Student: The target is small ribosomal subunit protein bS20 from Gammaproteobacteria.

Target sequence: MANTAQARKRVRQADTRRLRNMSQNSSMRTIIKKFNKMIESNMIKEAKEFFTDVVKKVDTMVTKKLIHLNRASRLKSRLSKKLAAHSSK

Starting nanobody sequence: QVQLVESGGRLVQTGGSLRLSCAASGDVSIIADMGWFRQAPGKEREFVAAIEVQFELTYYADSVAGRFTISRDNAKNTVALQMNSLKPEDTAIYYCAALRDPSKDDRYDYWGQGTQVTVSS

Co-folded model of the target and the binder:
């Protein structure tokens, strides 16, 4: 019986962690989608300003241990390059 | 710990289209990126396309941008490469690859056996 209670706790904890990760991932996807829409709409000045918010969110996810530092650096680098490519147009 | 299996490579004519598929199995939760590389005879293996799995951010080599589209089915841990407007220079063995998380660098850790794509004139 104790094993059953512990098993149910582990299931609840895993579900809670999964939901939090899904929520943070959805939030990051929404921010990336907004950033990409600004670039596609040729709103480069606004995209440059919004990129500050994107970086803050990525850094927050690292602090919360939701992504590793190397993944965050890769993501920021790729998004920065995307912005630079469209700024040259 | 991660196994990748490609499928869909075949002979197609110039201007044709082809869809490659890659299925991941094993410890798939550690995958950060899935993508495609290719190697033509006598050439070094080169990057083609990849998708970052957490945020679904896609990126492409300049030589294929606008012609190839990478997509992912999260429920099945599969990645597809839709190849349109194929040219003879696209002839190569196409390898599915995966980058693990955490990673020390951008080198891909897991590789499939490859699928042959041949584009005839």
């Amino acid at each position: 019986m104790a094993n059953t209670a512990q098993a149910r706790k582990r299931v609840r904890q895993a579900d809670t962690r999964r939901l939090r990760n899904m929520s943070q991932n959805s939030s990051m996807r929404t921010i990336i989608k907004k950033f990409n829409k600004m670039i596609e709409s040729n709103m480069i000045k606004e995209a440059k300003e919004f990129f500050t918010d994107v970086v803050k969110k990525v850094d927050t996810m690292v602090t919360k241990k939701l992504i590793h530092l190397n993944r965050a650096s890769r993501l920021k680098s790729r998004l920065s390059k995307k912005l630079a490519a469209h700024s040259s147009k | 710990q991660v196994q990748l299996v490609e499928s869909g490579g075949r002979l197609v004519q110039t201007g044709g289209s082809l869809r490659l598929s890659c299925a991941a199995s094993g410890d798939v939760s550690i995958i950060a990126d899935m993508g495609w590389f290719r190697q033509a005879p006598g050439k070094e293996r080169e990057f083609v396309a990849a998708i970052e799995v957490q945020f679904e951010l896609t990126y492409y080599a300049d030589s294929v941008a606008g012609r190839f589209t990478i997509s992912r089915d999260n429920a099945k841990n599969t990645v597809a490469l839709q190849m349109n407007s194929l040219k003879p220079e696209d002839t190569a063995i196409y390898y599915c690859a995966a980058l693990r998380d955490p990673s020390k660098d951008d080198r891909y850790d897991y590789w499939g056996q490859g699928t042959q794509v041949t584009v005839s004139s």

Tutor: Every structure and binding outcome we discuss is a computed prediction, with no measurement behind it.

Student: Numbering each chain sequentially, the first trial is D101E in the binder's CDR3 loop. What happens?

Tutor: Predicted binding is about the same, so the starting design stays the baseline. Asp101 forms a salt bridge with target Arg71. The longer glutamate pairs with target Arg74 instead and rests against His68, which binder Pro102 stops touching. Despite new contacts from binder Gln54 and Phe55, this looks like an even trade.

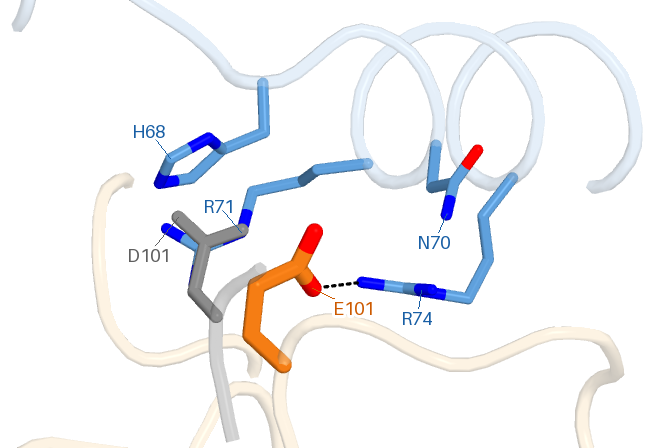
D101E is shown with the old side chain gray, the new one orange, and target His68, Asn70, Arg71 and Arg74 blue. Only one of the repeated predictions is pictured each time, with dashes for its possible hydrogen bonds; only those that persist from model to model count as bonds in the text.

Student: What about P102R, next door?

Tutor: It is predicted to boost binding and becomes the baseline. Like proline, Arg102 lies against target His68, but it also takes over a backbone hydrogen bond to target Asn70 from binder Ser103. Binder Asp101 and Ser103 gain backbone bonds to target Arg74, while binder Asp106 moves its salt bridge from Arg74 to target Arg78. Removing the rigid proline may let the loop settle better.

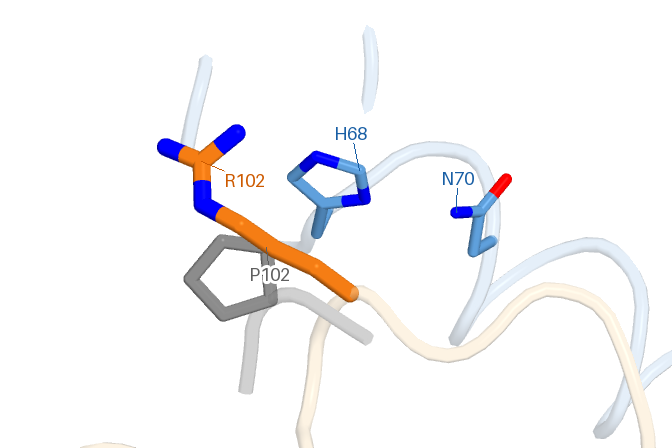
P102R is shown beside target His68 and Asn70.

Student: And I31E in CDR1 together with R102M?

Tutor: Predicted binding is far weaker, and the pair is dropped. In the baseline, Ile31 makes a backbone hydrogen bond to target Arg71, and Arg102 meets target His68 and Asn70. The variant cannot be placed reliably, so contacts cannot tell us which mutation is responsible.

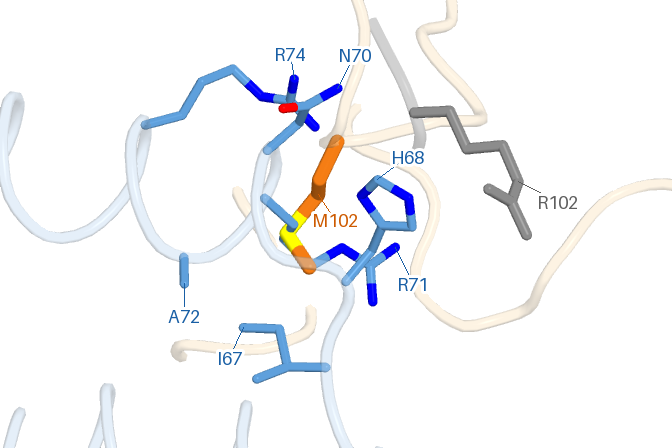
R102M is overlaid on the earlier pose near target His68, Asn70 and Arg71.

Student: How do L99D and D101W fare in CDR3?

Tutor: They are computed to be highly unfavorable. Leu99 normally leans on target Arg74, and Asp101 pairs with target Arg71. No dependable complex emerges, though losing a nonpolar contact and replacing a paired acid with a bulky ring could both be costly.

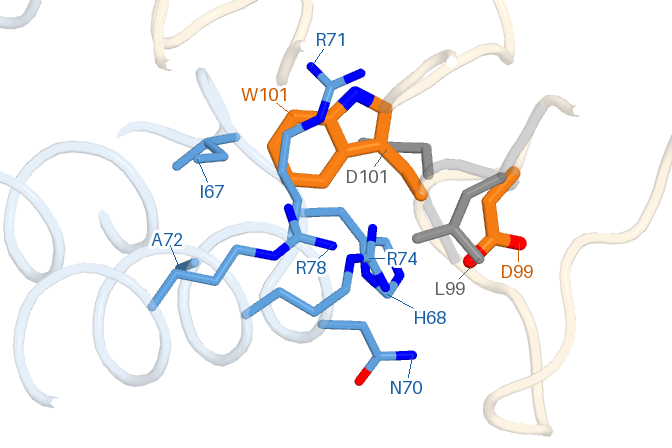
L99D and D101W are overlaid on the earlier pose near target Arg71, Arg74 and Arg78.

Student: What does E52W do in CDR2?

Tutor: It is predicted to diminish binding greatly. Glu52 forms a salt bridge with target Arg71, and with tryptophan the binder's placement becomes uncertain. This single mutation shows that the position matters, probably through charge, limited room or both.

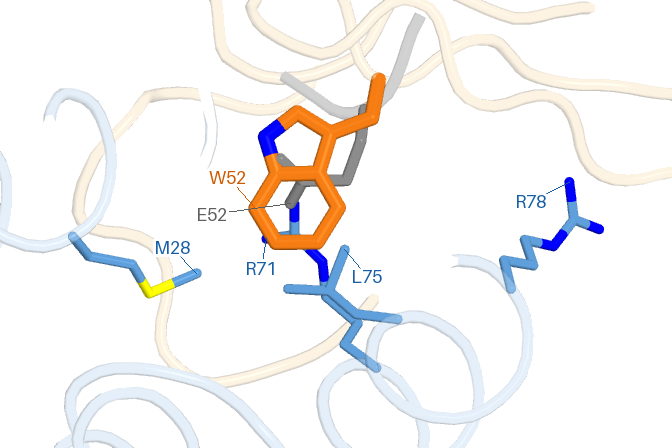
E52W is shown with target Met28, Arg71, Leu75 and Arg78.

Student: Suppose Q54H in CDR2 is combined with L99W?

Tutor: Predicted binding is much weaker, so the baseline stands. Gln54 hydrogen-bonds to target Asn25 and Arg71, while Leu99 touches target Arg74. Rigid rings may fit these sites poorly, but without a trustworthy pose or separate mutations, that remains a guess.

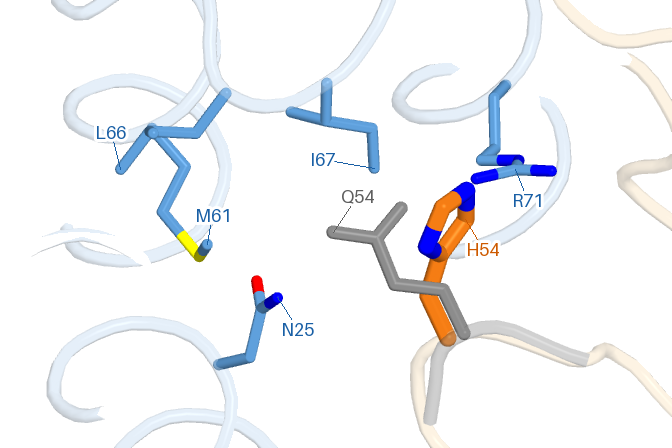
Q54H is overlaid on the earlier pose near target Asn25 and Arg71.

Student: What about F55R in CDR2 with R100I in CDR3?

Tutor: The pair is computed to be strongly unfavorable and yields no reliable pose. Phe55 nestles among target Met28, Arg29, Ile32, Met61, Ile67 and Leu75, a mostly hydrophobic patch that should suit a charged arginine poorly. Binder Arg100 also makes a backbone bond to target Arg74, so either mutation could contribute.

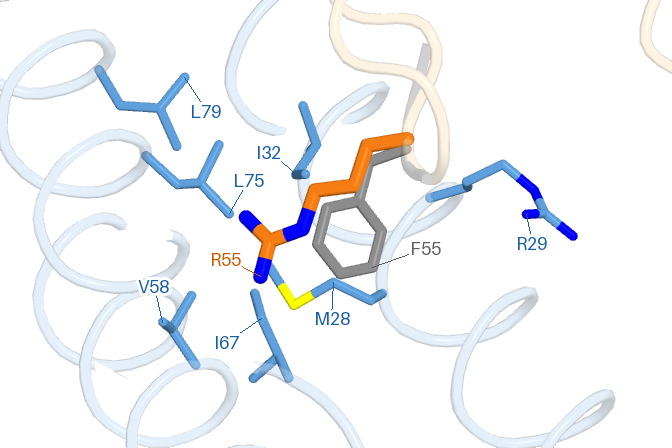
F55R is overlaid on the earlier pose among target Met28, Ile32, Ile67 and Leu75.

Student: And E52L with F55Y?

Tutor: Together they are predicted to diminish binding sharply, and neither is kept. Leucine cannot reproduce Glu52's salt bridge to target Arg71, and tyrosine brings a hydroxyl to the target's hydrophobic patch. The modelled complex is too uncertain to separate those effects.

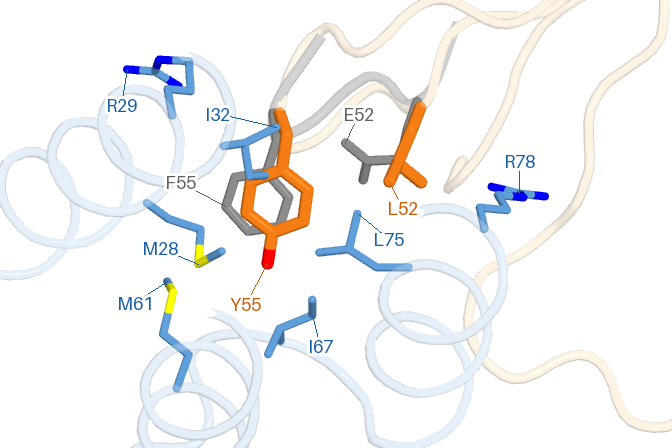
E52L and F55Y are overlaid on the earlier pose near target Met28, Ile32, Leu75 and Arg78.

Student: What follows from D33K in CDR1?

Tutor: Predicted binding is far weaker. Asp33 forms a salt bridge with target Arg78, whereas the lysine variant finds no convincing position. Reversing the charge probably turns attraction into repulsion beside this arginine-rich helix.

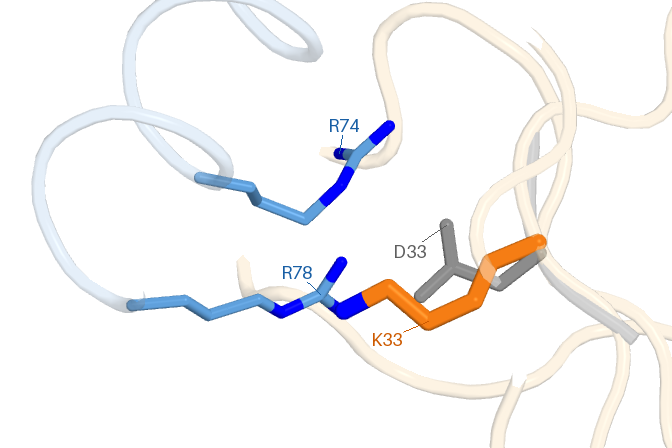
D33K is overlaid on the earlier pose beside target Arg74 and Arg78.

Student: How does F55Y do on its own?

Tutor: It is computed to be favorable and joins the baseline. The ring keeps most of its packing, giving up target Met61 but gaining contact and a hydrogen bond with target Asn25. Binder Glu52 also comes against target Leu75. Tyrosine seems to suit a greasy patch with a polar rim, which points to E52L as the likely problem in the earlier pair.

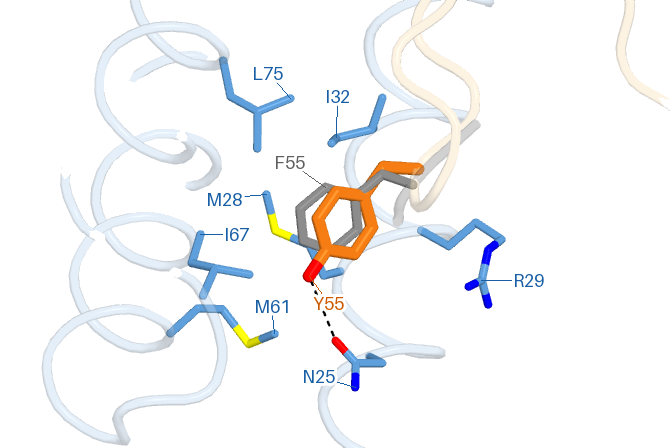
F55Y is shown among target Asn25, Met28, Ile32, Met61 and Leu75.

Student: What happens with D106M in CDR3?

Tutor: It is predicted to diminish binding, so Asp106 stays. Methionine lies along target Arg74 and Arg78 but loses the salt bridge to Arg78. Nonpolar contact apparently does not repay the lost charge pairing.

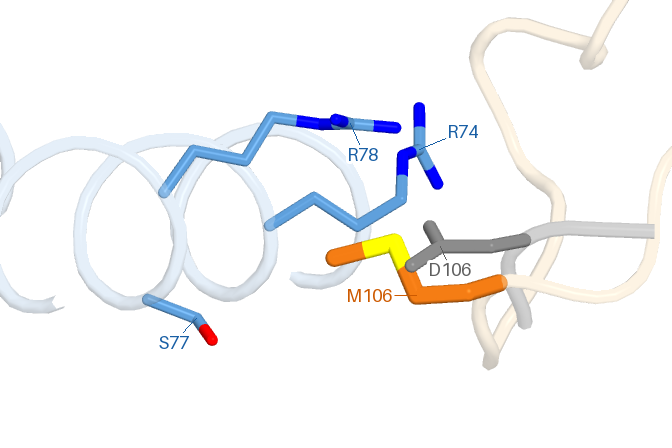
D106M is shown with target Arg74, Ser77 and Arg78.

Student: And V53Y in CDR2 with L99I?

Tutor: Predicted binding is essentially unchanged, and the baseline holds. Either residue at 53 only grazes target Arg71, and isoleucine preserves leucine's contact with target Arg74. Gains elsewhere, including a salt bridge from binder Asp33 to Arg74, accompany the loss of binder Ala32's backbone bond to Arg71.

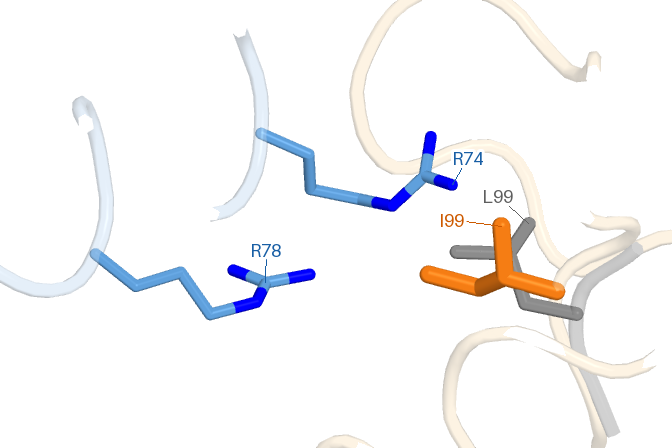
L99I is shown beside target Arg74 and Arg78.

Student: What does S103Y do in CDR3?

Tutor: This mutation is computed to be unfavorable and is discarded. The backbone hydrogen bond to target Arg74 survives the larger side chain. Binder Ala32 loses its hold on target Arg71, but other contacts appear, so the contacts give no clear explanation.

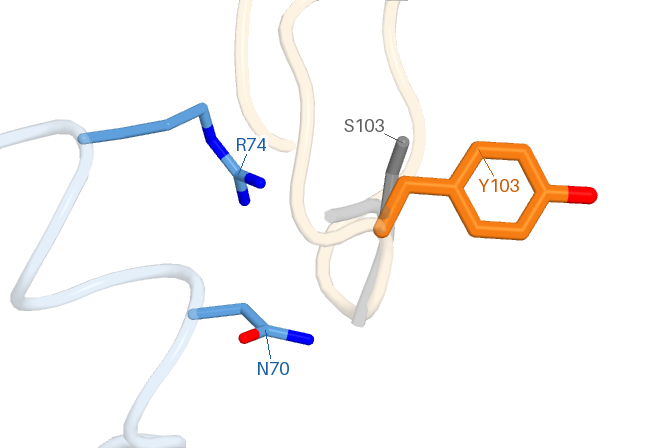
S103Y is shown with target Asn70 and Arg74.

Student: How about T58A in CDR2?

Tutor: It makes little difference to predicted binding, and Thr58 remains. Threonine's backbone hydrogen bond to target Lys82 gives way to a glancing contact, which suggests that this bond contributes little.

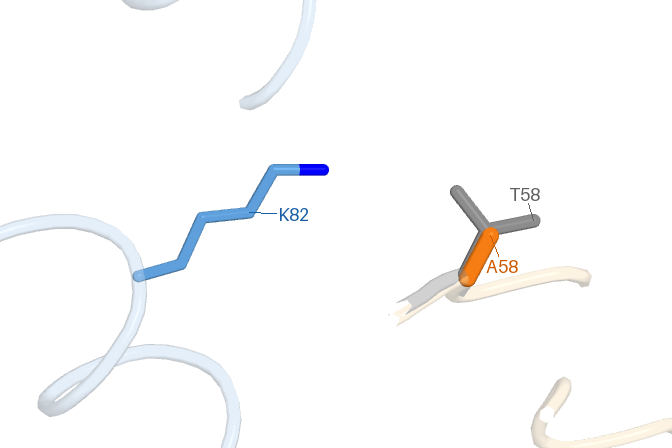
T58A is shown beside target Lys82.

Student: What comes of Y59D in CDR2 with R102H?

Tutor: Predicted binding is weaker, so both are left behind. His102 keeps arginine's contacts with target His68 and Asn70. Asp59 gains a salt bridge to target Lys81 but loses tyrosine's hydrogen bond to target Arg78, and binder Asp106 loses its bridge to Arg78 too. A looser grip on that arginine may be the cause, although neither mutation is isolated.

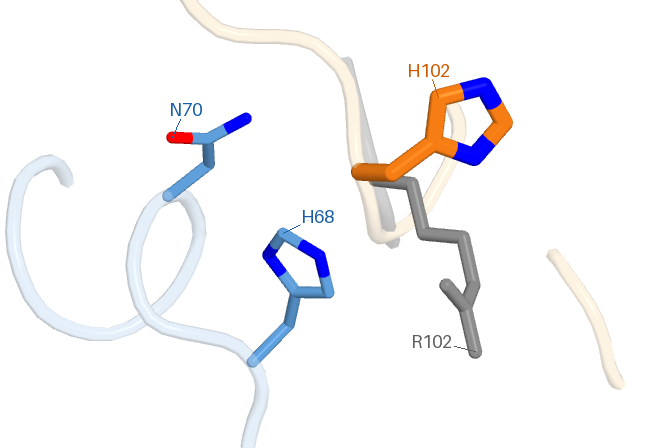
R102H is shown with target His68 and Asn70.

Student: And D101E with D105G, both in CDR3?

Tutor: The pair is predicted to boost binding and is carried forward. Glu101 retains the salt bridge to target Arg71 and the backbone bond to Arg74, adds packing against target His68 and Arg71, and hydrogen-bonds to His68's backbone. Binder position 105 only brushes Arg74 either way. Glutamate's reach may help, but D101E alone is neutral in the starting design, so glycine's flexibility or the intervening mutations may matter too.

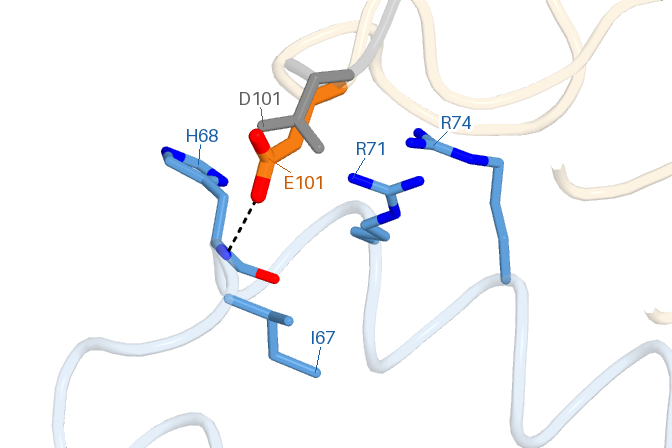
D101E is shown with target Ile67, His68, Arg71 and Arg74.

Student: What about Y55F with T58P?

Tutor: That combination is computed to be unfavorable and is not adopted. Phe55 regains target Met61 but loses the hydrogen bond to target Asn25, while Pro58 loses the backbone bond to target Lys82. This fits the earlier preference for tyrosine, though proline could also strain the backbone.

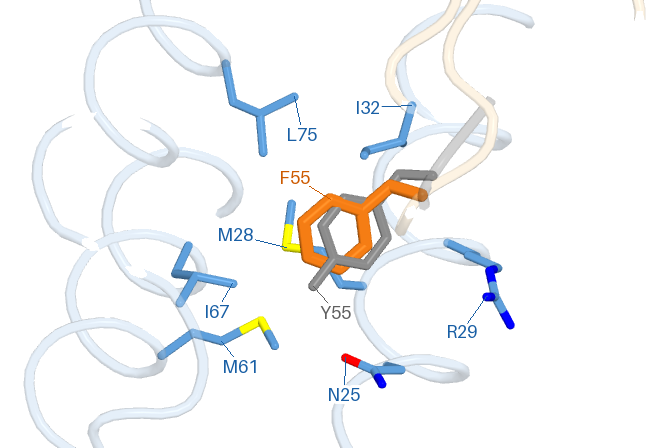
Y55F is shown among target Asn25, Met28, Ile32, Met61 and Leu75.

Student: How do A32T in CDR1 and Y108W in CDR3 fare?

Tutor: Predicted binding is stronger, and both enter the baseline. Thr32 keeps alanine's packing against target Arg71 and adds a hydrogen bond to target Arg74. Trp108 just reaches target Arg78, whereas tyrosine has no consistent contact. Binder Asp33 also gains a salt bridge to Arg74, and binder Gln54 a hydrogen bond to Arg71. Threonine's hydroxyl is a plausible contributor, but the credit belongs to the pair.

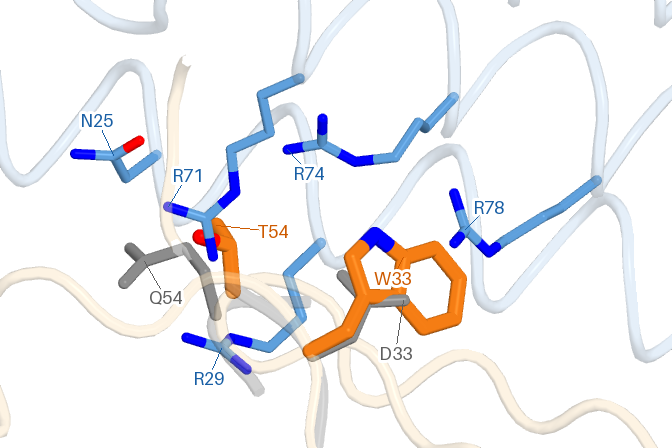
D33W and Q54T are overlaid on the earlier pose near target Asn25, Arg29 and Arg78.

Student: One step back: just before A32T and Y108W, D33W and Q54T are tried on the preceding baseline. What is their outcome?

Tutor: They are predicted to diminish binding severely and are not carried forward. In that baseline, Asp33 pairs with target Arg78 and Gln54 makes a backbone bond to target Arg29. The variant has no credible pose. Losing the acid would fit the D33K result, but Q54T may contribute. A32T and Y108W therefore build on a design that retains Asp33 and Gln54.

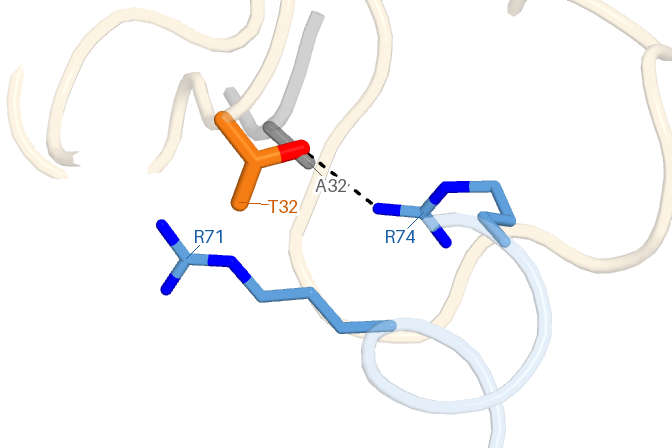
A32T is shown beside target Arg71 and Arg74.

Student: Which design is best overall?

Tutor: The one carrying A32T, F55Y, D101E, P102R, D105G and Y108W. Its predicted binding is far stronger than the starting design's, and its interface is modelled with confidence.

Final sequence: QVQLVESGGRLVQTGGSLRLSCAASGDVSIITDMGWFRQAPGKEREFVAAIEVQYELTYYADSVAGRFTISRDNAKNTVALQMNSLKPEDTAIYYCAALRERSKGDRWDYWGQGTQVTVSS

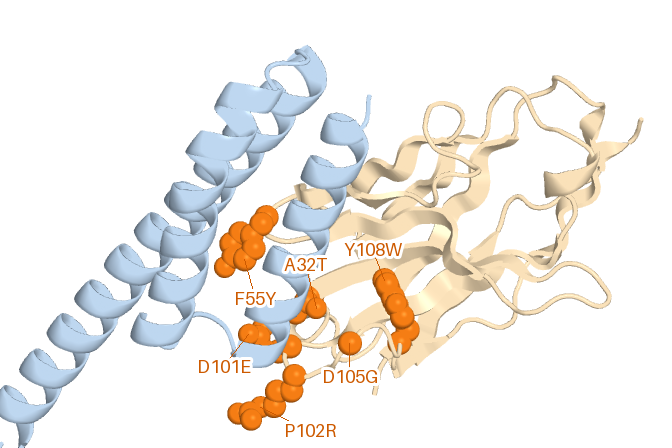
The final complex shows the target in pale blue and the binder in pale orange, with side chains that differ from the start as orange spheres.

Student: So what does this target want from a binder?

Tutor: The predictions favor acids facing its arginines: binder Glu52 and Glu101 at target Arg71, binder Asp33 at target Arg74 and Arg78, and binder Asp106 at Arg78. They also favor an aromatic ring at binder position 55 in the hydrophobic patch, preferably tyrosine, which can bond to target Asn25. Binder Thr32, Gln54 and Tyr59 add hydrogen bonds, leucine or isoleucine serves at 99, and arginine is preferred to proline at 102, where the loop makes backbone bonds with target Asn70 and Arg74.

The predictions argue against removing or reversing those acids and against tyrosine at 103. Charge at 55 and an acid or large ring at 99 also look risky, though that evidence comes only from paired mutations.